Substitutions in an antibody Fv designed against ATP synthase subunit delta

The target was ATP synthase subunit delta from the Microgenomates group, possibly a single domain of it.

Target sequence: MDENKVAPTIIGVVSSVETNEEQRRKIKDKALQIFDLKSADFRFSVDKTLIGGFVLLYKSMVLDLSIKRKLSEMV

Starting Fv, numbered sequentially along each chain: VH: QVQLVQSGAEVKKPGESVKVSCKASGYTETIYYDHWVRQAPGQGLEWMGWILNHFDEIQYNEKFKGRVTITADKSTSTAYMELSSLRSEDTAVYYCARTANLRQYWGQGTTVTVSS VL: DIQMTQSPSSLSASVGDRVTITCKASQNVNKFLAWYQQKPGKAPKLLISSASTLQSGVPSRFSGSGSGTDFTLTISSLQPEDFATYFCQQSEDNPHTFGQGTKVEIK

The two are predicted to dock like this:
Amino acid sequence: MDENKVAPTIIGVVSSVETNEEQRRKIKDKALQIFDLKSADFRFSVDKTLIGGFVLLYKSMVLDLSIKRKLSEMV
Amino acid sequence: QVQLVQSGAEVKKPGESVKVSCKASGYTETIYYDHWVRQAPGQGLEWMGWILNHFDEIQYNEKFKGRVTITADKSTSTAYMELSSLRSEDTAVYYCARTANLRQYWGQGTTVTVSS
Amino acid sequence: DIQMTQSPSSLSASVGDRVTITCKASQNVNKFLAWYQQKPGKAPKLLISSASTLQSGVPSRFSGSGSGTDFTLTISSLQPEDFATYFCQQSEDNPHTFGQGTKVEIK
């Protein structure tokens, strides 16, 4: 296998609201820090049912940083 | 918190198909992966694939390419795995497992027996 | 496919013993390694994720270590309820693959 043929790392971001370029940059930086990565490709989508915050998806892991999850834990 | 309840045992003949269901009850996280894993008698575990309930994304183990179909019905909180062109070596217990926000839940397993 | 090789395939130990099970990956799986416990007739139970993260509700006598290709599950003081088969699993790459299992018998 050619070393240059390594599949790109893809992180999913599901945000509670639409994000602008600056917000996406901040989320990307945080995600790379959380997963201890130097770089990754990103995909973004919106799910307003999250109420606030966002969810990160990486390697079949789910890190739910949304307000909806936090509220569900208070019950 | 979440319980996964699978459909009952099945006995099939070679060449037939089987569709196993996995119904979630209790609190359902917003975003999760549903995995399918099987275990043949006296053998280890074999990952078949997953479905992510967001992005409509599915990944399959290439070993089963063309024979396995993983789907979900969000309205009933139910995931499905269908395996076609069954052979005797497909005799196994089939499990669903859910990964959500650092938690993992398993169904009880569905025994599928393929015999002539 | 990334091959996961466990050692030993089986072992017998007494209550109170320290038990060590190893898992070797054929390729670098970074920290994407899980350990499962399975008792006869039951679904697997996740013990350790991300090589060393103990799952909620799992006794602290279980611990995991390693990264890359070499991983270890340790039971610091074996209990009667720890009689089971243990599997490692990598999730670095598709397809996700399991080790062949290590059967732990209480003597």

All structures and effects on binding described here were predicted by computation, and none was measured.

The first candidate carried heavy-chain Y27H/F55D/E57D. Y27 had rested against target S72, F55 had covered target V14, R43, S45 and L57, and E57 had formed a salt bridge with target R43. The result was a predicted loss against the starting design. No reliable pose emerged, so the new contacts were unknown. Putting a carboxylate against the nonpolar V14 and L57 was a plausible cause, though F55D was not tested alone.

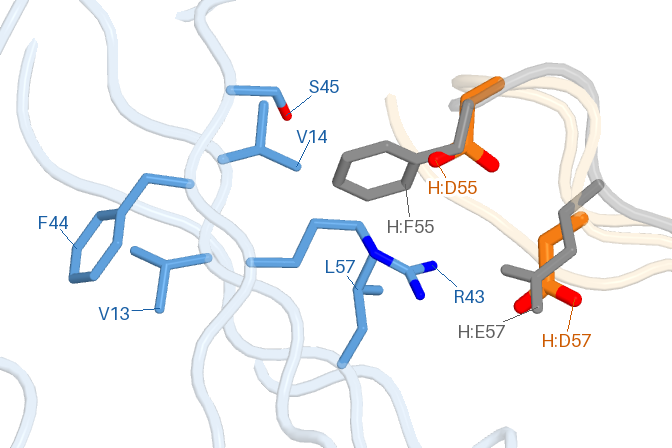
Heavy-chain F55D/E57D near target V14, R43, S45 and L57, with old side chains in gray, new ones in orange and target residues in blue. Here and below, any dashes link polar atoms that lie close in one sampled model; the text goes by what most predictions agree on, which may be fewer bonds.

Heavy-chain H54F/F55G/T99Y again changed F55, along with H54, which had touched target V14 and hydrogen-bonded to S45, and T99, which had only grazed target S60 and V62. This candidate ranked lower. F54 lay against V14 and S45 without the hydrogen bond, G55 made no lasting contact, and Y99 met S60. Elsewhere, heavy-chain L102 reached target L63, and heavy-chain E29 came close to the like-charged target D64. The missing ring at 55, the lost hydrogen bond and the repulsion could each have contributed.

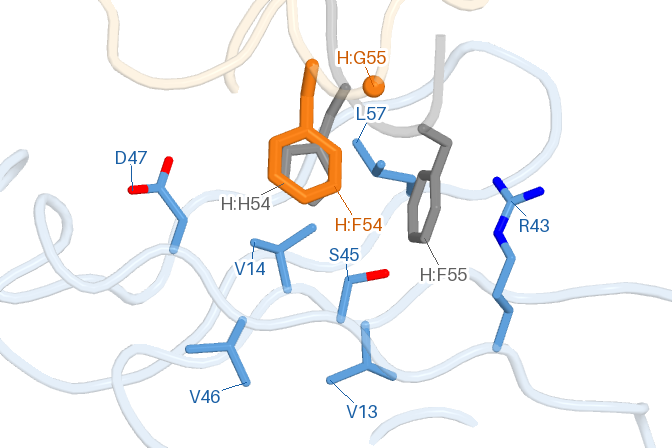
Heavy-chain H54F/F55G beside target V14, R43, S45 and L57.

Heavy-chain T30Y/Y33H was paired with light-chain H96T. T30 had contacted target L50 and hydrogen-bonded to K68, Y33 had lain against target S60 and V62, and H96 had brushed S60. The predicted loss was large, and the complex could not be modelled with confidence. Tyrosine may have fitted poorly at 30, or histidine may have covered V62 less well, but the effects could not be separated.

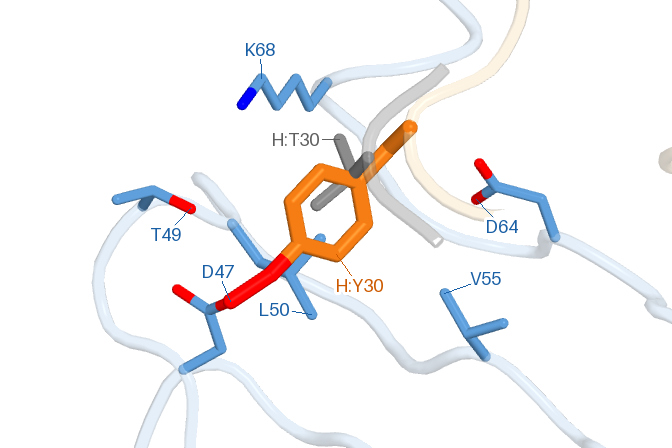
Heavy-chain T30Y among target D47, T49, L50 and K68.

Heavy-chain Y27K/T99N replaced the ring on target S72 and the threonine that scarcely reached target S60 and V62. Predicted affinity increased, and this candidate became the current lead. K27 only skimmed target S72 and V75, while N99 hydrogen-bonded to the backbone of S60. Two hydrogen bonds disappeared: one from heavy-chain W50 to S60, and one between the backbones of heavy-chain N101 and V62. An amide reaching farther than threonine's hydroxyl may have helped, but the gain belonged to the pair.

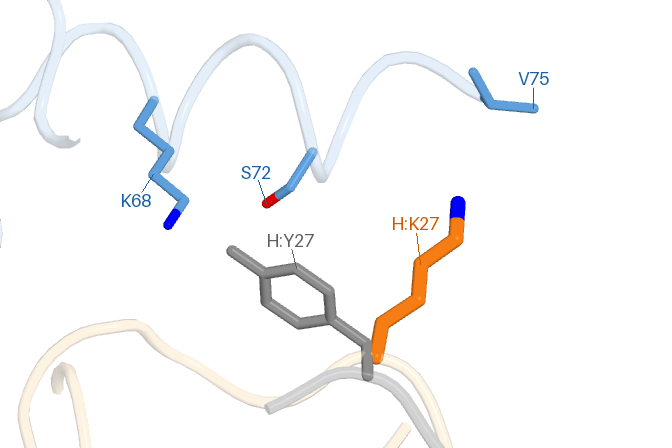
Heavy-chain Y27K near target K68, S72 and V75.

In heavy-chain Y33F/F55M, the tyrosine over target S60 and V62 gave up its hydroxyl, and the ring over target V14, R43, S45 and L57 became a flexible chain. The modelled interaction got much weaker. There was no trustworthy structure to inspect, but the result suggested that nonpolar character alone was insufficient at one or both positions.

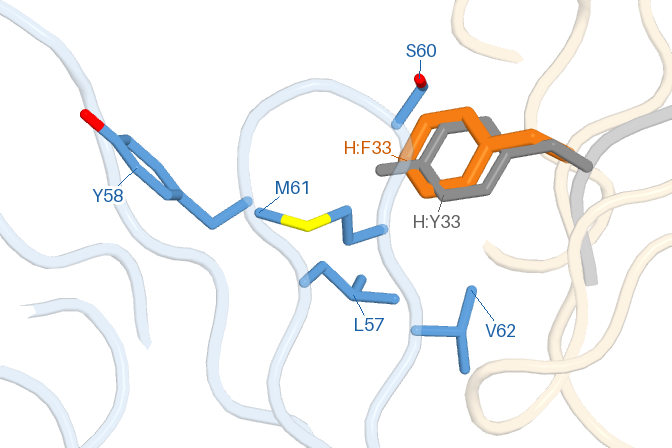
Heavy-chain Y33F beside target L57, S60 and V62.

Heavy-chain E57D shortened the acidic side chain paired with target R43. It was predicted to be neutral and was not kept. Aspartate formed the same salt bridge, probably because the long, mobile arginine could meet a carboxylate at either distance.

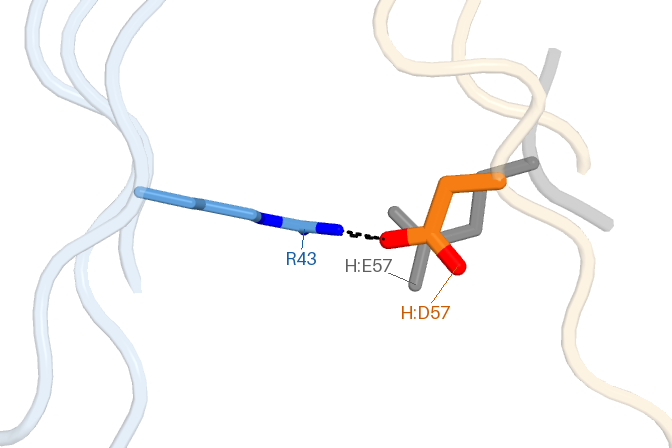
Heavy-chain E57D opposite target R43.

Light-chain F32L changed a ring that had sat against target Y58, K59 and M61. The substitution was predicted to be beneficial and joined the current lead. In this model leucine touched only K59, so the contacts did not explain the gain. A smaller nonpolar side chain may simply have fitted more easily beside this target loop.

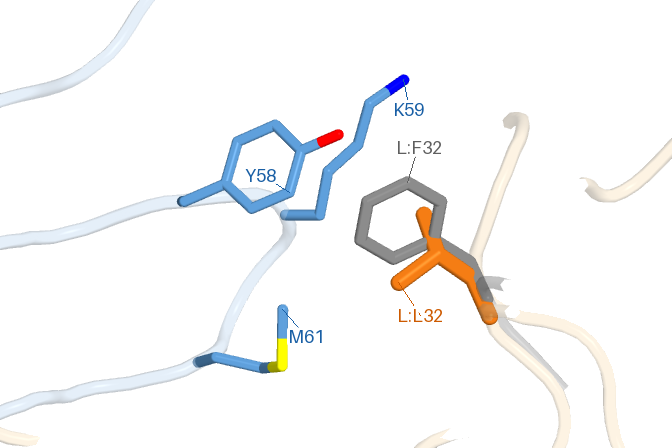
Light-chain F32L next to target Y58, K59 and M61.

The next candidate combined heavy-chain E57D/N99T with light-chain H96Q. E57 had paired with target R43, N99 had bonded to the backbone of target S60, and H96 had lightly touched that serine. Predicted affinity was essentially unchanged, and the current lead stood. D57 kept the salt bridge and also lay against R43, T99 lost the backbone bond, and Q96 made its own hydrogen bond to S60. Heavy-chain F55 added contact with target G12, as did light-chain E92 with target K59. One bond to S60 may have compensated for the other.

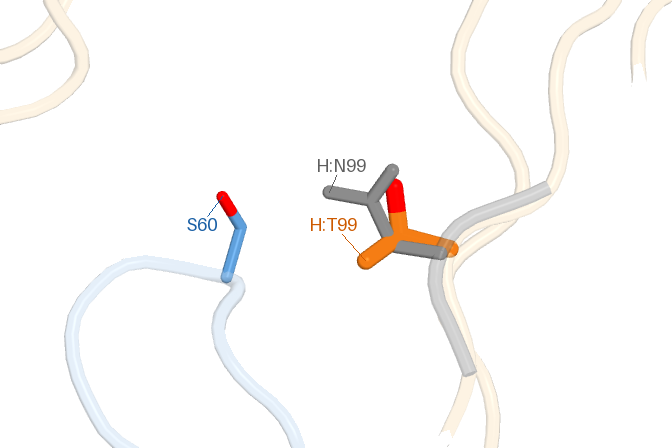
Heavy-chain N99T beside target S60.

Heavy-chain I31N/F55L altered two residues sharing one patch, with I31 on target V14, V55 and L57 and F55 on target V14, R43, S45 and L57. It ranked far lower. N31 retained only V55, and L55 hardly reached R43 and S45. Neither now covered V14 or L57, which pointed to the importance of burying this nonpolar surface, although each substitution's share was unknown.

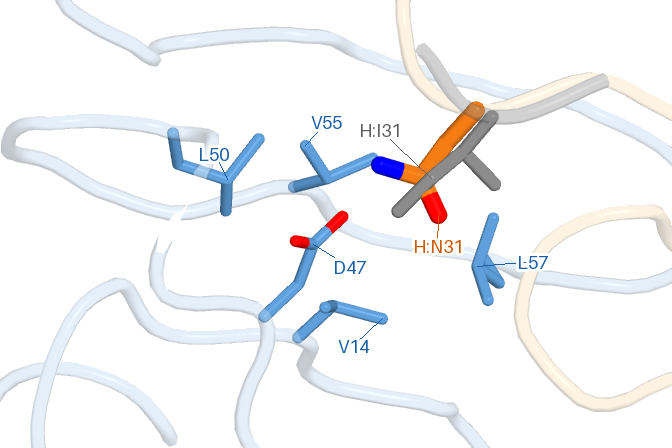
Heavy-chain I31N among target V14, L50, V55 and L57.

Heavy-chain K27R exchanged a lysine that, in the model of the current lead, hydrogen-bonded to the backbone of target S72. The candidate ranked about level and was set aside. Arginine preserved that bond and settled against target S72 and V75, but the added contact apparently counted for little.

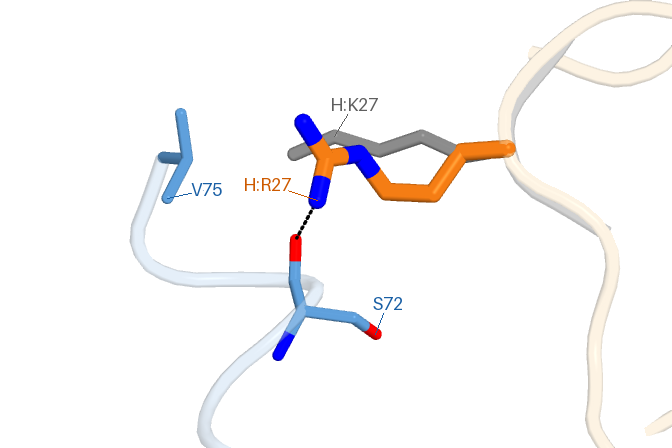
Heavy-chain K27R alongside target S72 and V75.

Heavy-chain T30D/N99D introduced two carboxylates. T30 had touched target L50 and hydrogen-bonded to K68, while N99 had bonded to the target S60 backbone. The pair was predicted to be strongly deleterious. D30 gained a salt bridge with K68 but left L50, and D99 made only glancing contact with target S60 and V62. Unlike asparagine, aspartate cannot donate a side-chain hydrogen bond, and one salt bridge may not have repaid the cost of stripping water from two charges.

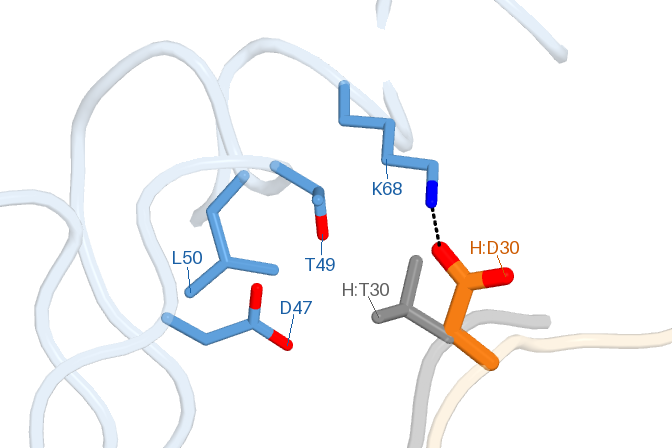
Heavy-chain T30D near target D47, T49, L50 and K68.

Heavy-chain K27R/L52Q came with light-chain T53S. K27 had bonded to the target S72 backbone, L52 had leaned on target L57, and T53 had no persistent target contact. This gave a predicted gain, and all three substitutions entered the current lead. R27 kept the bond and rested on S72, Q52 still met L57, and S53 remained out of contact. Since K27R alone had been neutral, the other substitutions or the combination probably mattered, but the contacts did not show how.

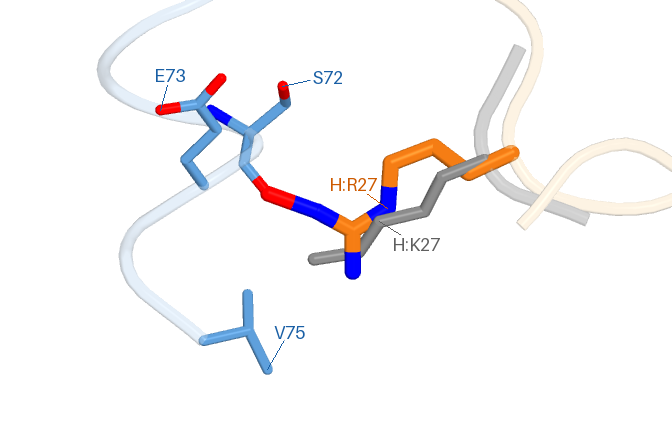
Heavy-chain K27R with target S72, E73 and V75.

Heavy-chain H54L/N101H was tried with light-chain E92W. H54 had touched target V14 and hydrogen-bonded to S45. N101 had contacted target D64 and R69 and bonded to the D64 backbone, and E92 had held target K59 through a salt bridge and a backbone hydrogen bond. Predicted affinity decreased. L54 kept only V14, and W92 traded the salt bridge for packing, while H101 added contact with target L63 and a hydrogen bond to R69. Heavy-chain W50 gained contact with target S60, but heavy-chain T30 lost target L50 and K68, and heavy-chain L102 lost its backbone bond to target V62. The forfeited polar interactions likely outweighed the additions.

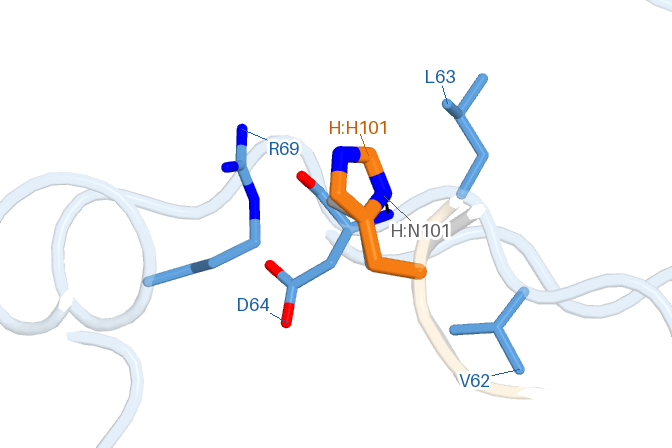
Heavy-chain N101H among target V62, L63, D64 and R69.

Heavy-chain R27Y/T30R/H54F replaced three hydrogen-bonding residues, whose respective target partners were the S72 backbone, K68 and S45. The modelled interaction got weaker. Y27 had no stable contact, and R30 abandoned target L50 and K68 for a salt bridge with D47 and a hydrogen bond to T49. F54 lay on target V14, S45 and D47 but could not bond to the serine. The new interactions seemingly failed to make up for the original ones.

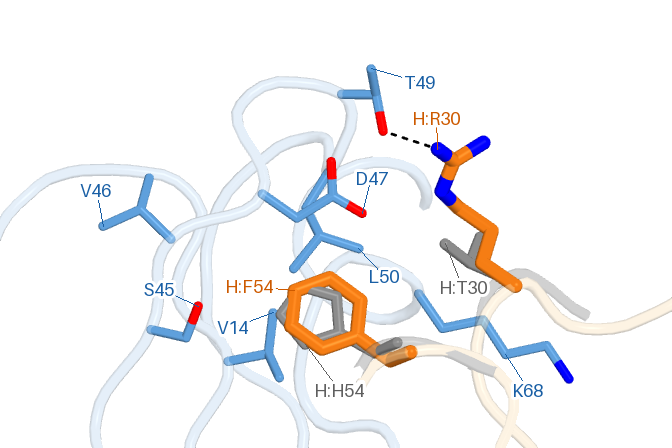
Heavy-chain T30R/H54F near target V14, S45, D47, T49, L50 and K68.

Heavy-chain H54M/L102M changed the histidine on target V14 and S45 and a leucine that touched target L63 and paired backbone to backbone with V62. The candidate ranked below the current lead. M102 kept those interactions and added packing against V62, whereas M54 touched only V14. Heavy-chain T30 shifted from target L50 and K68 to D47, and heavy-chain N101 lost its bond to the target D64 backbone, though heavy-chain I31 and F55 picked up target L50 and G12, respectively. Losing the S45 hydrogen bond was again a possible cause, alongside these wider shifts.

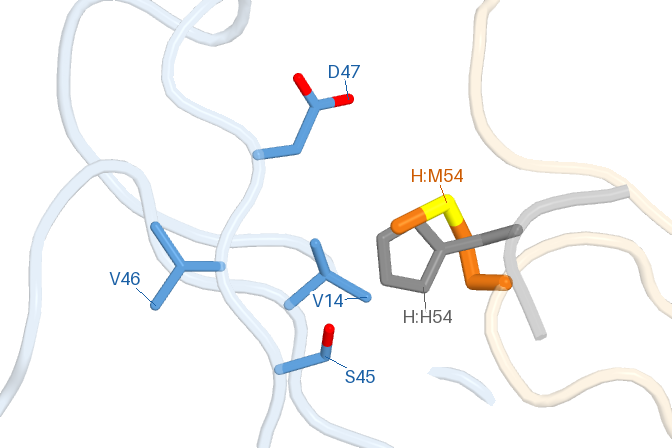
Heavy-chain H54M beside target V14, S45, V46 and D47.

The best design overall carried heavy-chain Y27R/L52Q/T99N and light-chain F32L/T53S. It ranked far higher than the starting design, and its interface was modelled with confidence.

Final Fv: VH: QVQLVQSGAEVKKPGESVKVSCKASGRTETIYYDHWVRQAPGQGLEWMGWIQNHFDEIQYNEKFKGRVTITADKSTSTAYMELSSLRSEDTAVYYCARNANLRQYWGQGTTVTVSS VL: DIQMTQSPSSLSASVGDRVTITCKASQNVNKLLAWYQQKPGKAPKLLISSASSLQSGVPSRFSGSGSGTDFTLTISSLQPEDFATYFCQQSEDNPHTFGQGTKVEIK

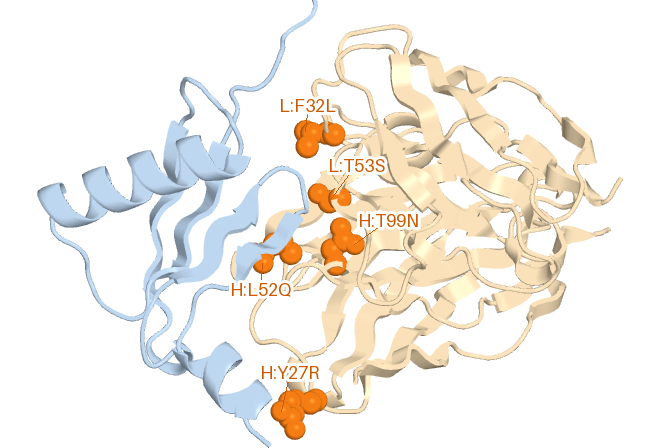
The whole final complex, with the target in pale blue, the binder in pale orange and side chains that differ from the start as orange spheres.

Taken together, the predictions favored covering the target's nonpolar strand residues V14, V55 and L57 with a branched aliphatic side chain at heavy-chain I31 and aromatic rings at heavy-chain Y33 and F55. Around that patch they favored residues that both packed and hydrogen-bonded: heavy-chain T30 at target L50 and K68, and heavy-chain H54 at target V14 and S45. Every candidate that altered any of these five positions ranked lower, although each carried several substitutions.

Along target residues 58 to 64, the favored design made hydrogen bonds to the target backbone through heavy-chain N99, N101 and the main chain of L102, and placed the acidic light-chain E92 against K59. Leucine at light-chain 32, which reached target Y58, K59 and M61 in the final model, gave the only predicted gain traceable to a single substitution. There was latitude at heavy-chain 57, where either acid served target R43, and at heavy-chain 27, where lysine or arginine served the target S72 backbone. The predictions argued against shrinking or charging the side chains over the nonpolar patch, replacing heavy-chain H54 with a nonpolar residue, and giving up established hydrogen bonds for extra bulk or a new salt bridge.